User: How can an antibody grip a site made mostly of loops, where an aspartate sits among proline, cysteine and leucine, with basic side chains nearby? The target is an ogr/Delta-like zinc finger family protein from Vibrio fluvialis.

Target sequence: MSRKKQTCPVCHQNTAIVRTSREITGLFRESYCDCLNPDCLARFKTETAVTRIFSTRETMENPEKASQLELCLR

Starting Fv: VH: EVQLVESGGNLVQPGGSLRLSCEVSGFTVSSYGMSWVRQAPGQGLEWLSIISSYLYTRYAESVKDRFTISRPDSKNTLYLQMNSLRAEDTGTYFCARTSSSRGYGMDVWGQGTTVTVSS VL: DIQMTQSPSSLSASVGDRVTITCQASQDVDDYLNWYQQKPGKAPKLLIYGASNLFTGVSSKFSGSGSGTHFTLTISSLQPEDIATYYCQQVYSYPSSFGGGTKVEIK

Predicted structure:
């Protein structure tokens, strides 16, 4: 099964792959990407972070209301 | 007609420098990935370097920090600057166009220029 | 870096024989694998790109197969004009790399 490709931010083709990645914390990951397109060959870094964890009650009862959690928590 | 012609191969002493040229006709050099590949006498092909349309570069570890690929936009020409030459750099040097089609094959090659590094 | 291992390093076969050459990658290269033919004193020529796609103008006697780490090039009926050295190349990871080559001769 081929490695998933990502859109390259330089050439805009679906030709980038994650060469290496590192979990910095359980909520934050760095990834180093190479564009395989020989017309491009850009390298770039992505950072993925968990920025919000919805409560169990909120997700079980109504996933659509997850964005409205702030009213419940006040 | 699409054509690549290498030049600049010569006899040089160890530690010397040499600049190879690849003159391109039949297409715009800046529209493709362009590569250098070498072949020592009686040996196989060794991939050396590529430069992209966006001027990003990659190098083989064996030549990193000694060789520089370049492609001035004002000329339809690819260059390889080779510094700190060693005996193991002896061989035939080819330039090649890399296709942007899936698989990225080198679909056009020059006939090569010969570099000899010897005292 | 990804190492490419070709086998055999050389072979002799009779005219008309089916010839198979293999290429092994040290890591998964998906289908980013090319095959080249090089005759003595000449530049290489692209035969197969993307593991199995025949390059324009190349005889259909050549075919390629495989993905991941194991690839084959097949010559369906060997002829004198096929005497050459054949190379695989991965272009999945930079630096790119070639296999060591397979020299094909006629008995």
């Amino acid at each position: 099964m081929s490695r998933k490709k990502q859109t390259c931010p330089v050439c805009h083709q679906n030709t980038a792959i994650v060469r290496t990645s590192r979990e910095i914390t359980g909520l934050f990951r760095e990834s180093y990407c190479d564009c395989l397109n020989p017309d491009c060959l850009a390298r770039f870094k992505t950072e993925t972070a968990v920025t919000r964890i919805f409560s169990t009650r909120e997700t079980m009862e109504n996933p659509e209301k997850a964005s409205q959690l702030e009213l419940c928590l006040r | 007609e699409v054509q690549l012609v290498e030049s600049g191969g010569n006899l040089v002493q160890p530690g010397g420098s040499l600049r190879l040229s690849c003159e391109v006709s039949g297409f715009t050099v800046s529209s493709y990935g362009m590569s250098w590949v070498r072949q020592a006498p009686g040996q196989g092909l060794e991939w050396l370097s590529i430069i992209s349309s966006y001027l990003y570069t990659r190098y083989a570890e064996s030549v990193k920090d000694r060789f520089t690929i370049s492609r001035p936009d004002s000329k339809n020409t690819l260059y390889l600057q080779m510094n700190s030459l060693r005996a193991e750099d002896t061989g035939t040097y080819f330039c090649a166009r890399t296709s942007s089609s899936r698989g990225y094959g080198m679909d056009v090659w020059g006939q090569g220029t010969t570099v000899t590094v010897s005292s | 870096d990804i190492q490419m291992t070709q086998s055999p390093s050389s072979l002799s076969a009779s005219v008309g024989d089916r010839v198979t050459i293999t290429c092994q990658a040290s890591q998964d290269v998906d289908d980013y694998l090319n095959w080249y033919q090089q005759k003595p004193g000449k530049a290489p020529k692209l035969l197969i790109y993307g593991a199995s796609n025949l390059f324009t103008g190349v005889s259909s006697k050549f075919s390629g197969s495989g993905s991941g780490t194991h690839f084959t090039l097949t010559i369906s009926s060997l002829q004198p004009e096929d005497i050459a050295t054949y190379y695989c190349q991965q272009v999945y990871s930079y630096p790119s790399s070639f296999g060591g080559g397979t020299k094909v001769e006629i008995k």

Model: It has to match charge, nonpolar surface and exposed backbone together. All structures here are computed models, and the binding outcomes are predicted from them rather than measured. Binder residues carry HC for heavy chain or LC for light chain, and unprefixed residues are the target's. Numbering is sequential along each chain.

User: The first step is HC G33L. The glycine's backbone hydrogen-bonds to Asp39. What happens?

Model: The mutation is computed to be strongly unfavorable, and no reliable binding arrangement emerges. With the backbone so close to the target, there is probably no room for leucine.

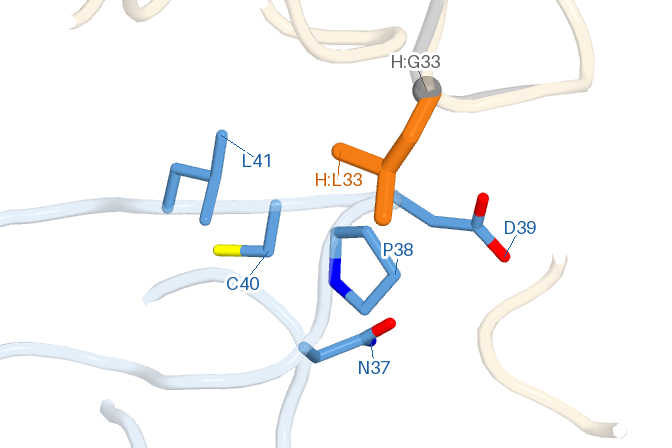
HC G33L is overlaid on the baseline pose beside target Asn37 through Leu41, with the old residue gray, the new orange and the target blue. These views use one predicted model apiece and draw its polar contacts as dashes; the description keeps to bonds found in a majority of the models.

User: What about LC S93D? That serine in CDR-L3 has no consistent target contact.

Model: It comes out ahead in the prediction and becomes the baseline. LC Asp93 forms salt bridges with Arg3 and Arg19. Pairing with these basic residues likely outweighs the contacts lost elsewhere, by HC Tyr54 with Asp39 and HC Tyr104 with Leu36 and Asn37.

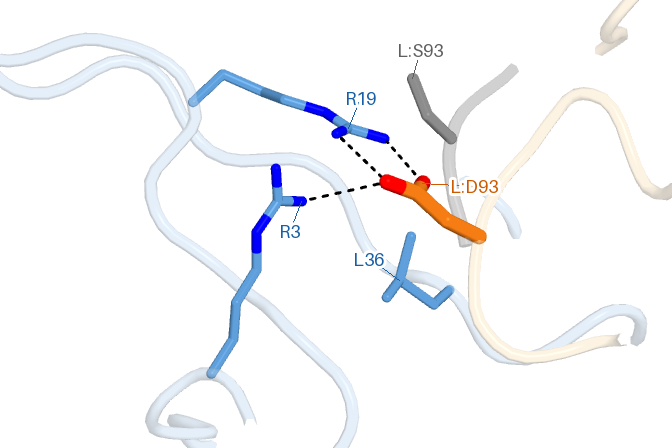
LC S93D is shown with target Arg3, Arg19 and Leu36.

User: Next door, LC Tyr94 rests against Leu36 and Leu41. How does LC Y94M fare?

Model: The prediction puts it behind. Methionine keeps Leu41 but trades Leu36 for Pro38. A flexible chain may cover the leucines less well than a broad ring.

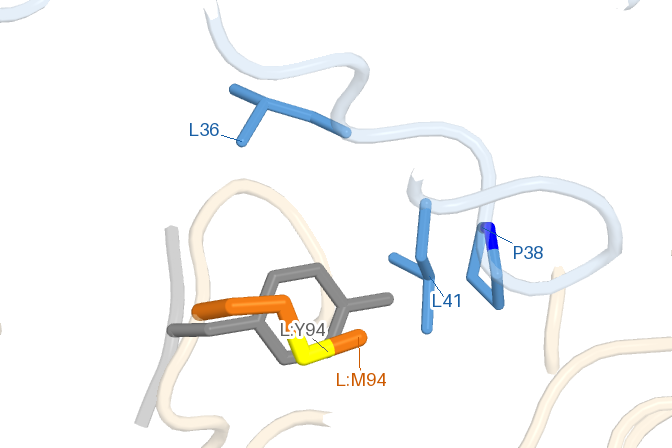
LC Y94M appears beside target Leu36, Pro38 and Leu41.

User: HC Ser52 nestles against Asp39, Cys40 and Leu41, hydrogen-bonding to the Cys40 backbone. What does HC S52L do?

Model: It comes out far behind in the prediction, with no trustworthy placement on the target. Leucine lacks the hydroxyl and probably crowds this snug spot.

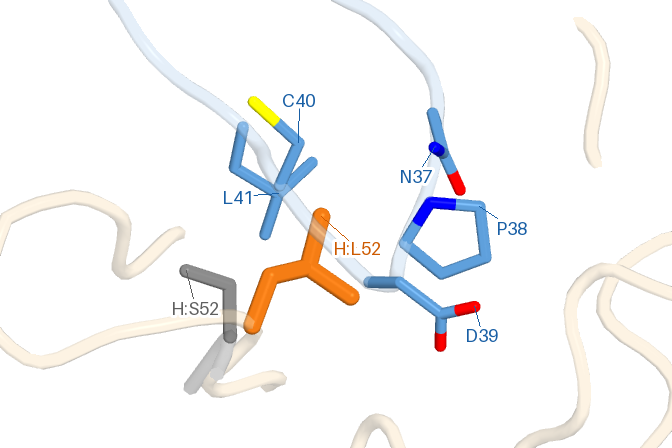
HC S52L is superimposed on the baseline pose near target Asn37 through Leu41.

User: And HC S53F/Y54F/Y56I/Y104R? HC Ser53 shares a backbone hydrogen bond with Asp39, HC Tyr54 touches Val10 and Cys40, HC Tyr56 covers Leu41 and Ala42, and HC Tyr104 meets Pro38.

Model: This set is computed to be highly unfavorable. Yet those contacts persist, HC Arg104 adds Leu36, and Ser2 shifts from LC Asp30 to LC Asp28. The contacts don't explain the drop, and no single mutation can be blamed.

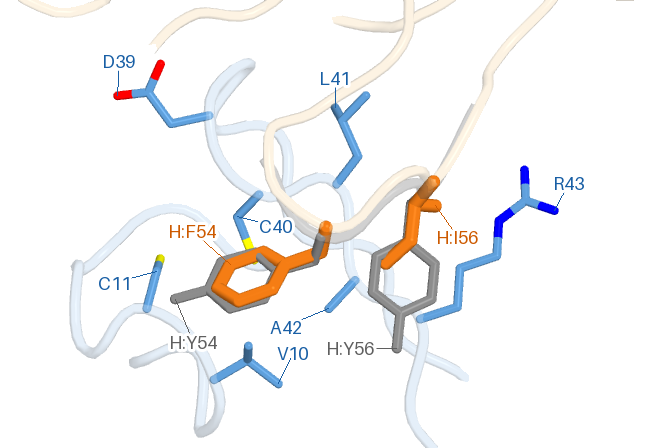
HC Y54F/Y56I is shown with target residues including Val10, Cys40, Leu41 and Ala42.

User: LC Tyr92 hydrogen-bonds to the Arg3 backbone. What follows from LC Y92H?

Model: Histidine comes out behind in the prediction. It only grazes Ser2, Arg3 and Leu36, and LC Asp93 loses its bridge to Arg19. The shorter side chain probably cannot reach the backbone as tyrosine does.

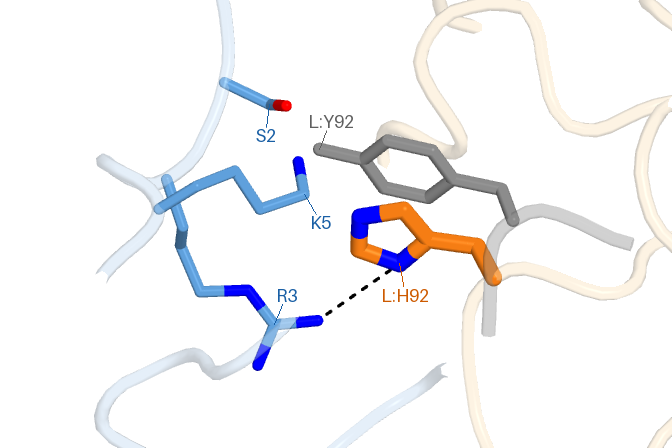
LC Y92H appears with target Ser2, Arg3 and Lys5.

User: Back at HC Gly33, with its backbone bond to Asp39, how does HC G33I compare?

Model: It is computed to be very unfavorable, and the model settles on no dependable complex. Isoleucine branches nearer the backbone than leucine, but their similar results suggest that bulk is the shared problem.

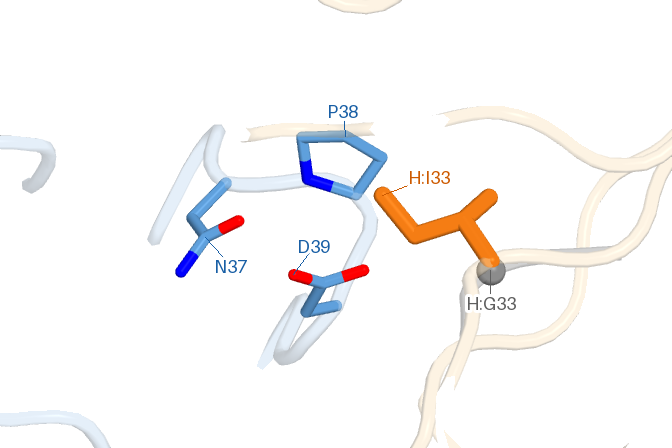
HC G33I is overlaid on the baseline pose beside target Asn37, Pro38 and Asp39.

User: Suppose HC Y56R joins LC V91I/D93H/Y94R. HC Tyr56 contacts Leu41 and Ala42, LC Val91 has no stable partner, LC Asp93 bridges Arg3 and Arg19, and LC Tyr94 meets Leu36 and Leu41.

Model: The combination lands far behind in the prediction. HC Arg56 keeps its neighbors and bonds to the Cys40 backbone, while LC Ile91 skims Leu36. LC His93 merely brushes Arg19, and LC Arg94 puts positive charge near it. Exchanging salt bridges for repulsion is a plausible cause, though this step isolates nothing.

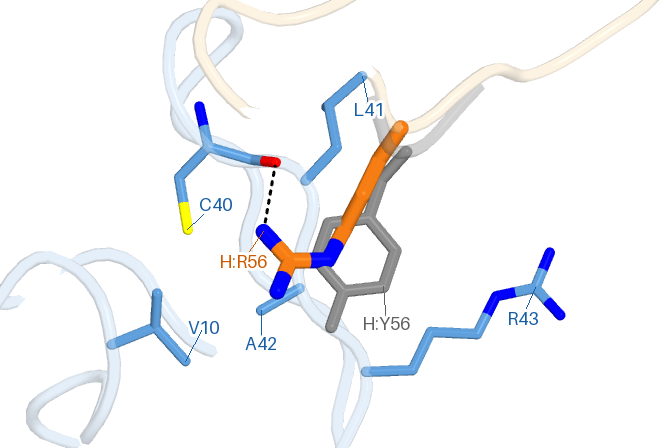
HC Y56R is shown with target Val10 and Cys40 through Arg43.

User: HC Thr98 lies against Pro38. What about HC T98K?

Model: That is computed to be unfavorable. Lysine still touches Pro38, and HC Tyr54 and HC Tyr104 gain contacts, but HC Ile50 loses Pro38, LC Asp28 loses Met1, and LC Tyr92 loses its Arg3 backbone bond. The longer chain may nudge the target out of position.

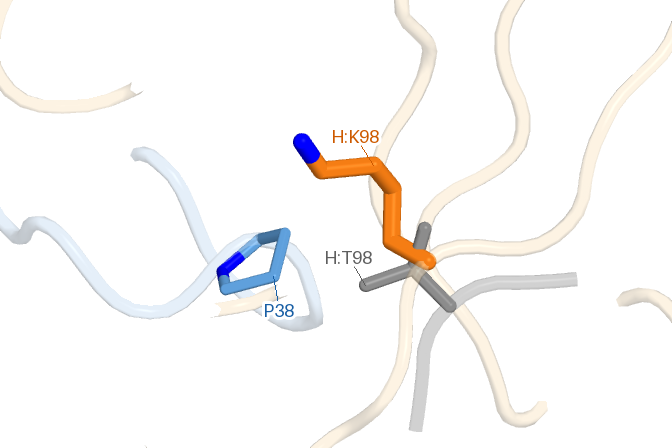
HC T98K appears beside target Pro38.

User: Consider HC I50V/S52D/R58N with LC Y92F. HC Ile50 touches Pro38 and Leu41, while HC Ser52, HC Arg58 and LC Tyr92 hydrogen-bond to the backbones of Cys40, Leu41 and Arg3, respectively.

Model: Together they come out far behind in the prediction, leaving no credible complex to inspect. Disturbing several backbone bonds while placing an acid near Asp39 could be responsible, but the effects can't be separated.

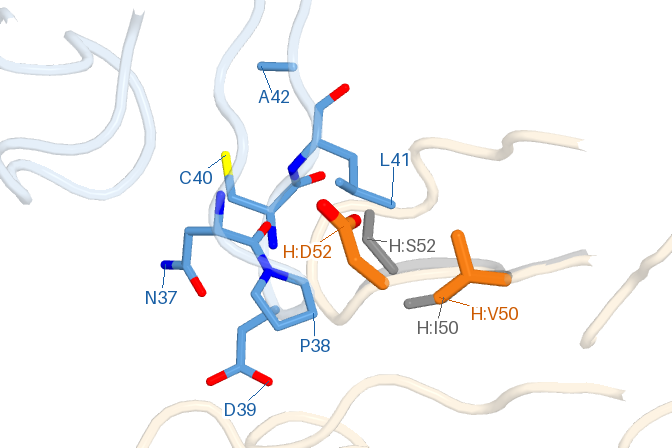
HC I50V/S52D is superimposed on the baseline pose near target Asn37 through Ala42.

User: HC Ser31 makes only glancing contact with Asp39. What does HC S31K do?

Model: The prediction is essentially unchanged, so the baseline stays. Lysine also just brushes Asp39, apparently too peripheral to make use of its charge.

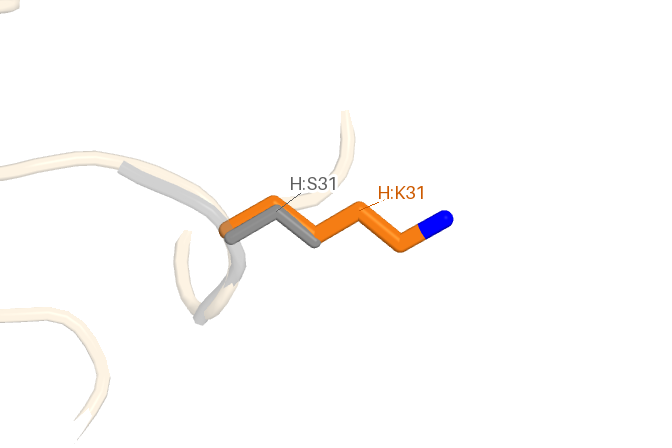
HC S31K is shown with no target residue near enough to draw.

User: How about HC S53P/Y54K/T98V with LC D93T? The old residues supply, in order, the Asp39 backbone bond, contact with Val10 and Cys40, contact with Pro38, and the arginine salt bridges.

Model: This step comes out about level in the prediction and isn't kept. HC Pro53 rests on Asp39, HC Lys54 and HC Val98 retain their partners, and LC Thr93 only skims Ile17 and Leu36. HC Tyr104 and LC Asp28 gain contacts. Since the salt bridges are gone, something else in the set may compensate.

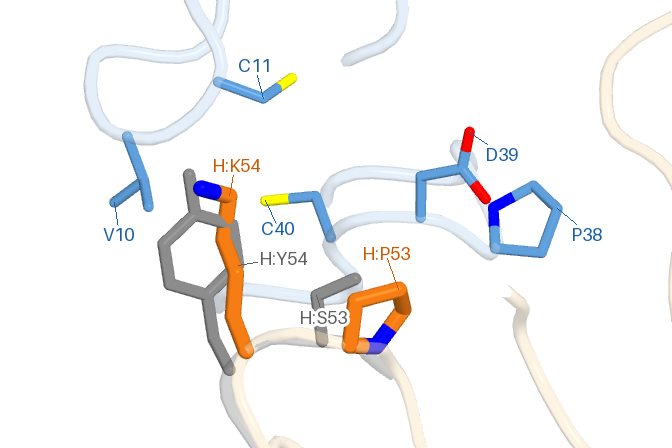
HC S53P/Y54K appears with target Val10, Cys11 and Pro38 through Cys40.

User: And HC Y54K alone, replacing the ring against Val10 and Cys40?

Model: It is computed to be roughly neutral, and the baseline stands. Lysine keeps those contacts, although HC Ser53 loses its Asp39 bond and LC Asp30 leaves Ser2. Its hydrocarbon stem seemingly substitutes for the ring.

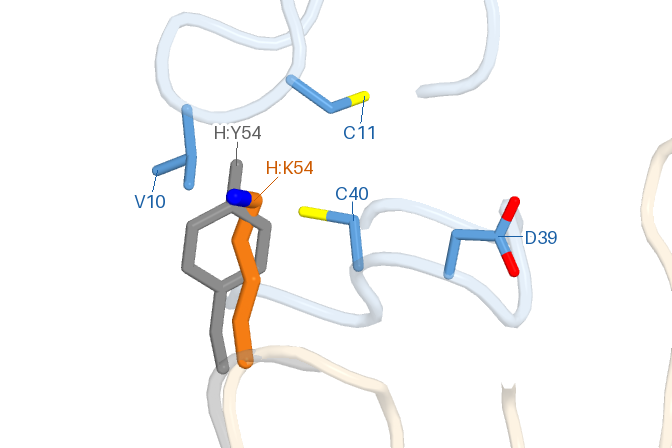
HC Y54K is shown with target Val10, Cys11, Asp39 and Cys40.

User: What of HC S53P alone, where serine bonds backbone to backbone with Asp39?

Model: Proline is computed to be favorable and joins LC S93D in the baseline. Lacking an amide hydrogen, it gives up the bond and sits against Asp39. HC Tyr54 also reaches Asp39 and HC Arg58 bonds to the Cys35 backbone, while LC Asp30 loses Ser2. Proline may stiffen CDR-H2 in a shape that suits the target loop.

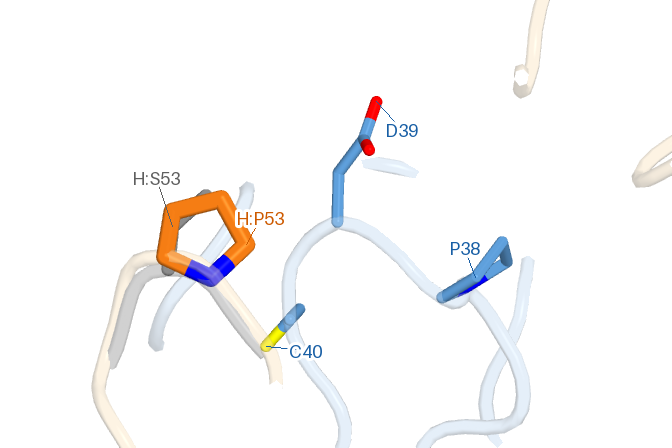
HC S53P appears beside target Pro38, Asp39 and Cys40.

User: Take HC G33Q/Y56H with LC D28G/Y92E. HC Gly33 now lightly touches Pro38 and Asp39, HC Tyr56 covers Leu41 and Ala42, LC Asp28 grazes Met1 and Ser2, and LC Tyr92 lies against Arg3 and hydrogen-bonds to it.

Model: The prediction puts this far behind, without a reliable pose. Crowding at HC position 33 would fit the leucine and isoleucine results, though the other mutations may contribute.

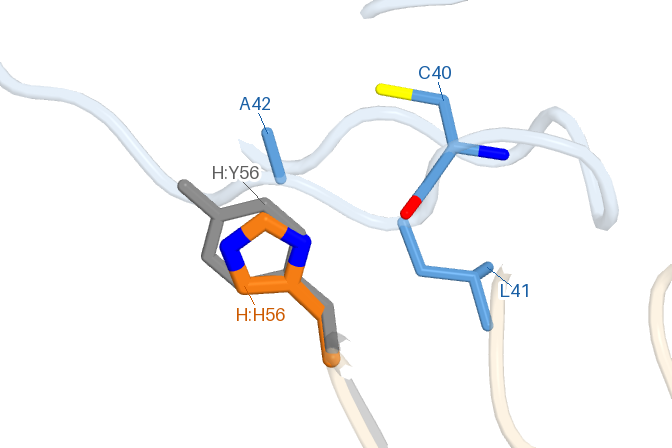
HC Y56H is overlaid on the baseline pose near target Cys40, Leu41 and Ala42.

User: What does HC Y56R do by itself, in place of the tyrosine over Leu41 and Ala42?

Model: It comes out behind in the prediction. Arginine keeps those contacts and bonds to the Cys40 backbone, while HC Tyr104 gains Asn37 and LC Tyr92 gains Lys5. However, HC Tyr54 loses Val10, Asp39 and Cys40, so the new bond may not repay the disturbance to its neighbor.

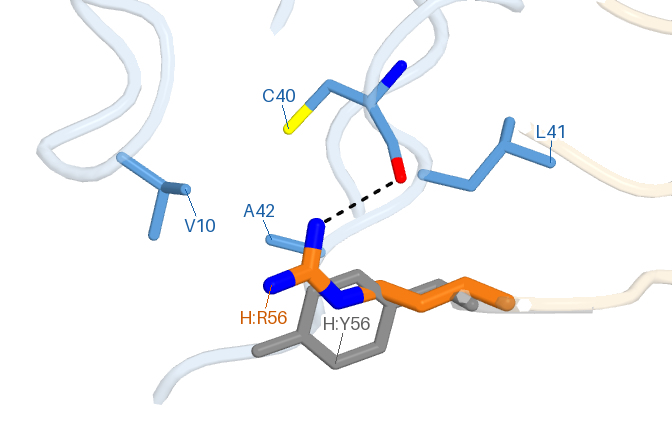
HC Y56R is shown with target Val10, Cys40, Leu41 and Ala42.

User: HC Ser100 hydrogen-bonds to Asp39. How does HC S100D fare?

Model: It is computed to be strongly unfavorable. The new aspartate hardly meets Asn37, Pro38 or Asp39, the hydrogen bond is gone, and HC Arg58 loses Cys35. Replacing a donor with a negative charge probably repels Asp39.

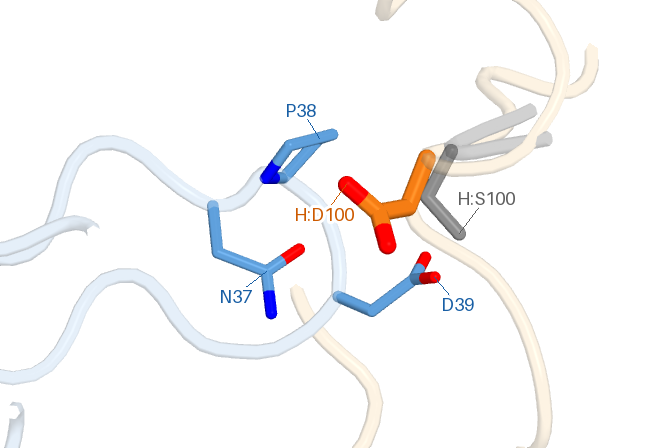
HC S100D appears with target Asn37, Pro38 and Asp39.

User: And HC Y54K/S100T/Y104W with LC D28Q? HC Tyr54 touches Val10, Asp39 and Cys40, HC Ser100 bonds to Asp39, HC Tyr104 meets Pro38, and LC Asp28 skims Met1 and Ser2.

Model: This set comes out ahead in the prediction and becomes the baseline. HC Thr100 keeps the hydrogen bond while pressing against Pro38 and Asp39, and HC Trp104 spreads across Thr15, Leu36, Asn37 and Pro38. HC Lys54 retains Val10 and Cys40, and LC Gln28 stays marginal. Fuller packing by CDR-H3 is a likely reason, but no mutation can take individual credit.

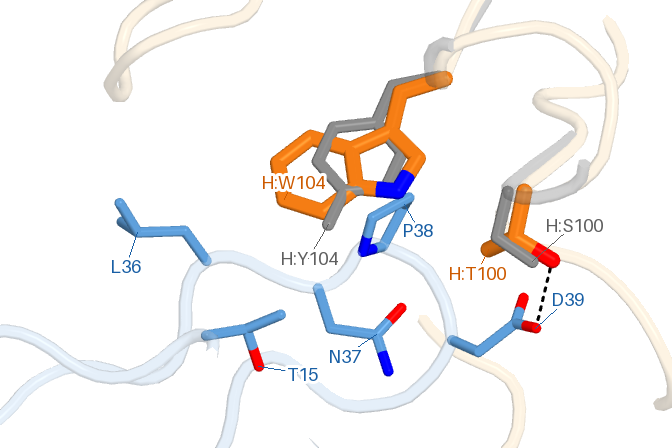
HC S100T/Y104W is shown with target Thr15 and Leu36 through Asp39.

User: Which design is best overall?

Model: The one carrying HC S53P/Y54K/S100T/Y104W and LC D28Q/S93D. It comes out far ahead of the start in the prediction, with a confidently modeled interface.

Final Fv: VH: EVQLVESGGNLVQPGGSLRLSCEVSGFTVSSYGMSWVRQAPGQGLEWLSIISPKLYTRYAESVKDRFTISRPDSKNTLYLQMNSLRAEDTGTYFCARTSTSRGWGMDVWGQGTTVTVSS VL: DIQMTQSPSSLSASVGDRVTITCQASQQVDDYLNWYQQKPGKAPKLLIYGASNLFTGVSSKFSGSGSGTHFTLTISSLQPEDIATYYCQQVYDYPSSFGGGTKVEIK

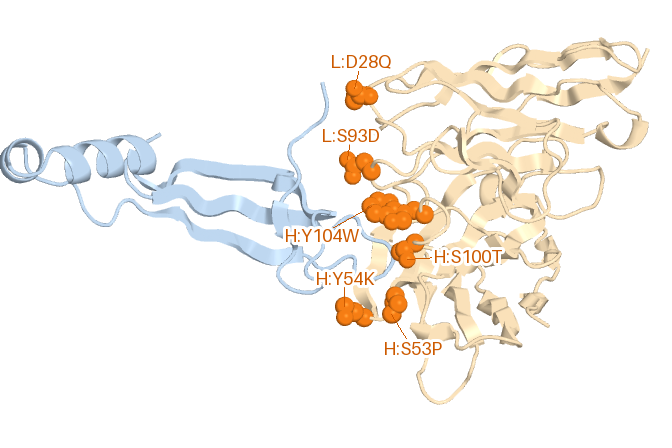
The whole final complex shows the target in pale blue and the binder in pale orange, with side chains that differ from the start as orange spheres.

User: So what does this target want from a binder?

Model: The predictions favor a close fit around its loop from Leu36 to Ala42. That means glycine at HC 33, a small hydrogen-bonding serine at HC 52, proline at HC 53, and a hydroxyl at HC 100 for Asp39. Around them, HC Ile50, HC Thr98, HC Tyr56 and LC Tyr94 cover nonpolar surface, and HC Arg58 bonds to target backbone. Tryptophan at HC 104 is supported only as part of a set. On the basic side, they favor aspartate at LC 93 for Arg3 and Arg19, with LC Tyr92 reaching the Arg3 backbone.

HC positions 31 and 54 are predicted to tolerate lysine. The predictions argue against bulk at HC 33 or 52, an acid at HC 100, long basic chains at HC 56 or 98, replacing the tyrosines at LC 92 or 94, and, less certainly, positive charge facing Arg19.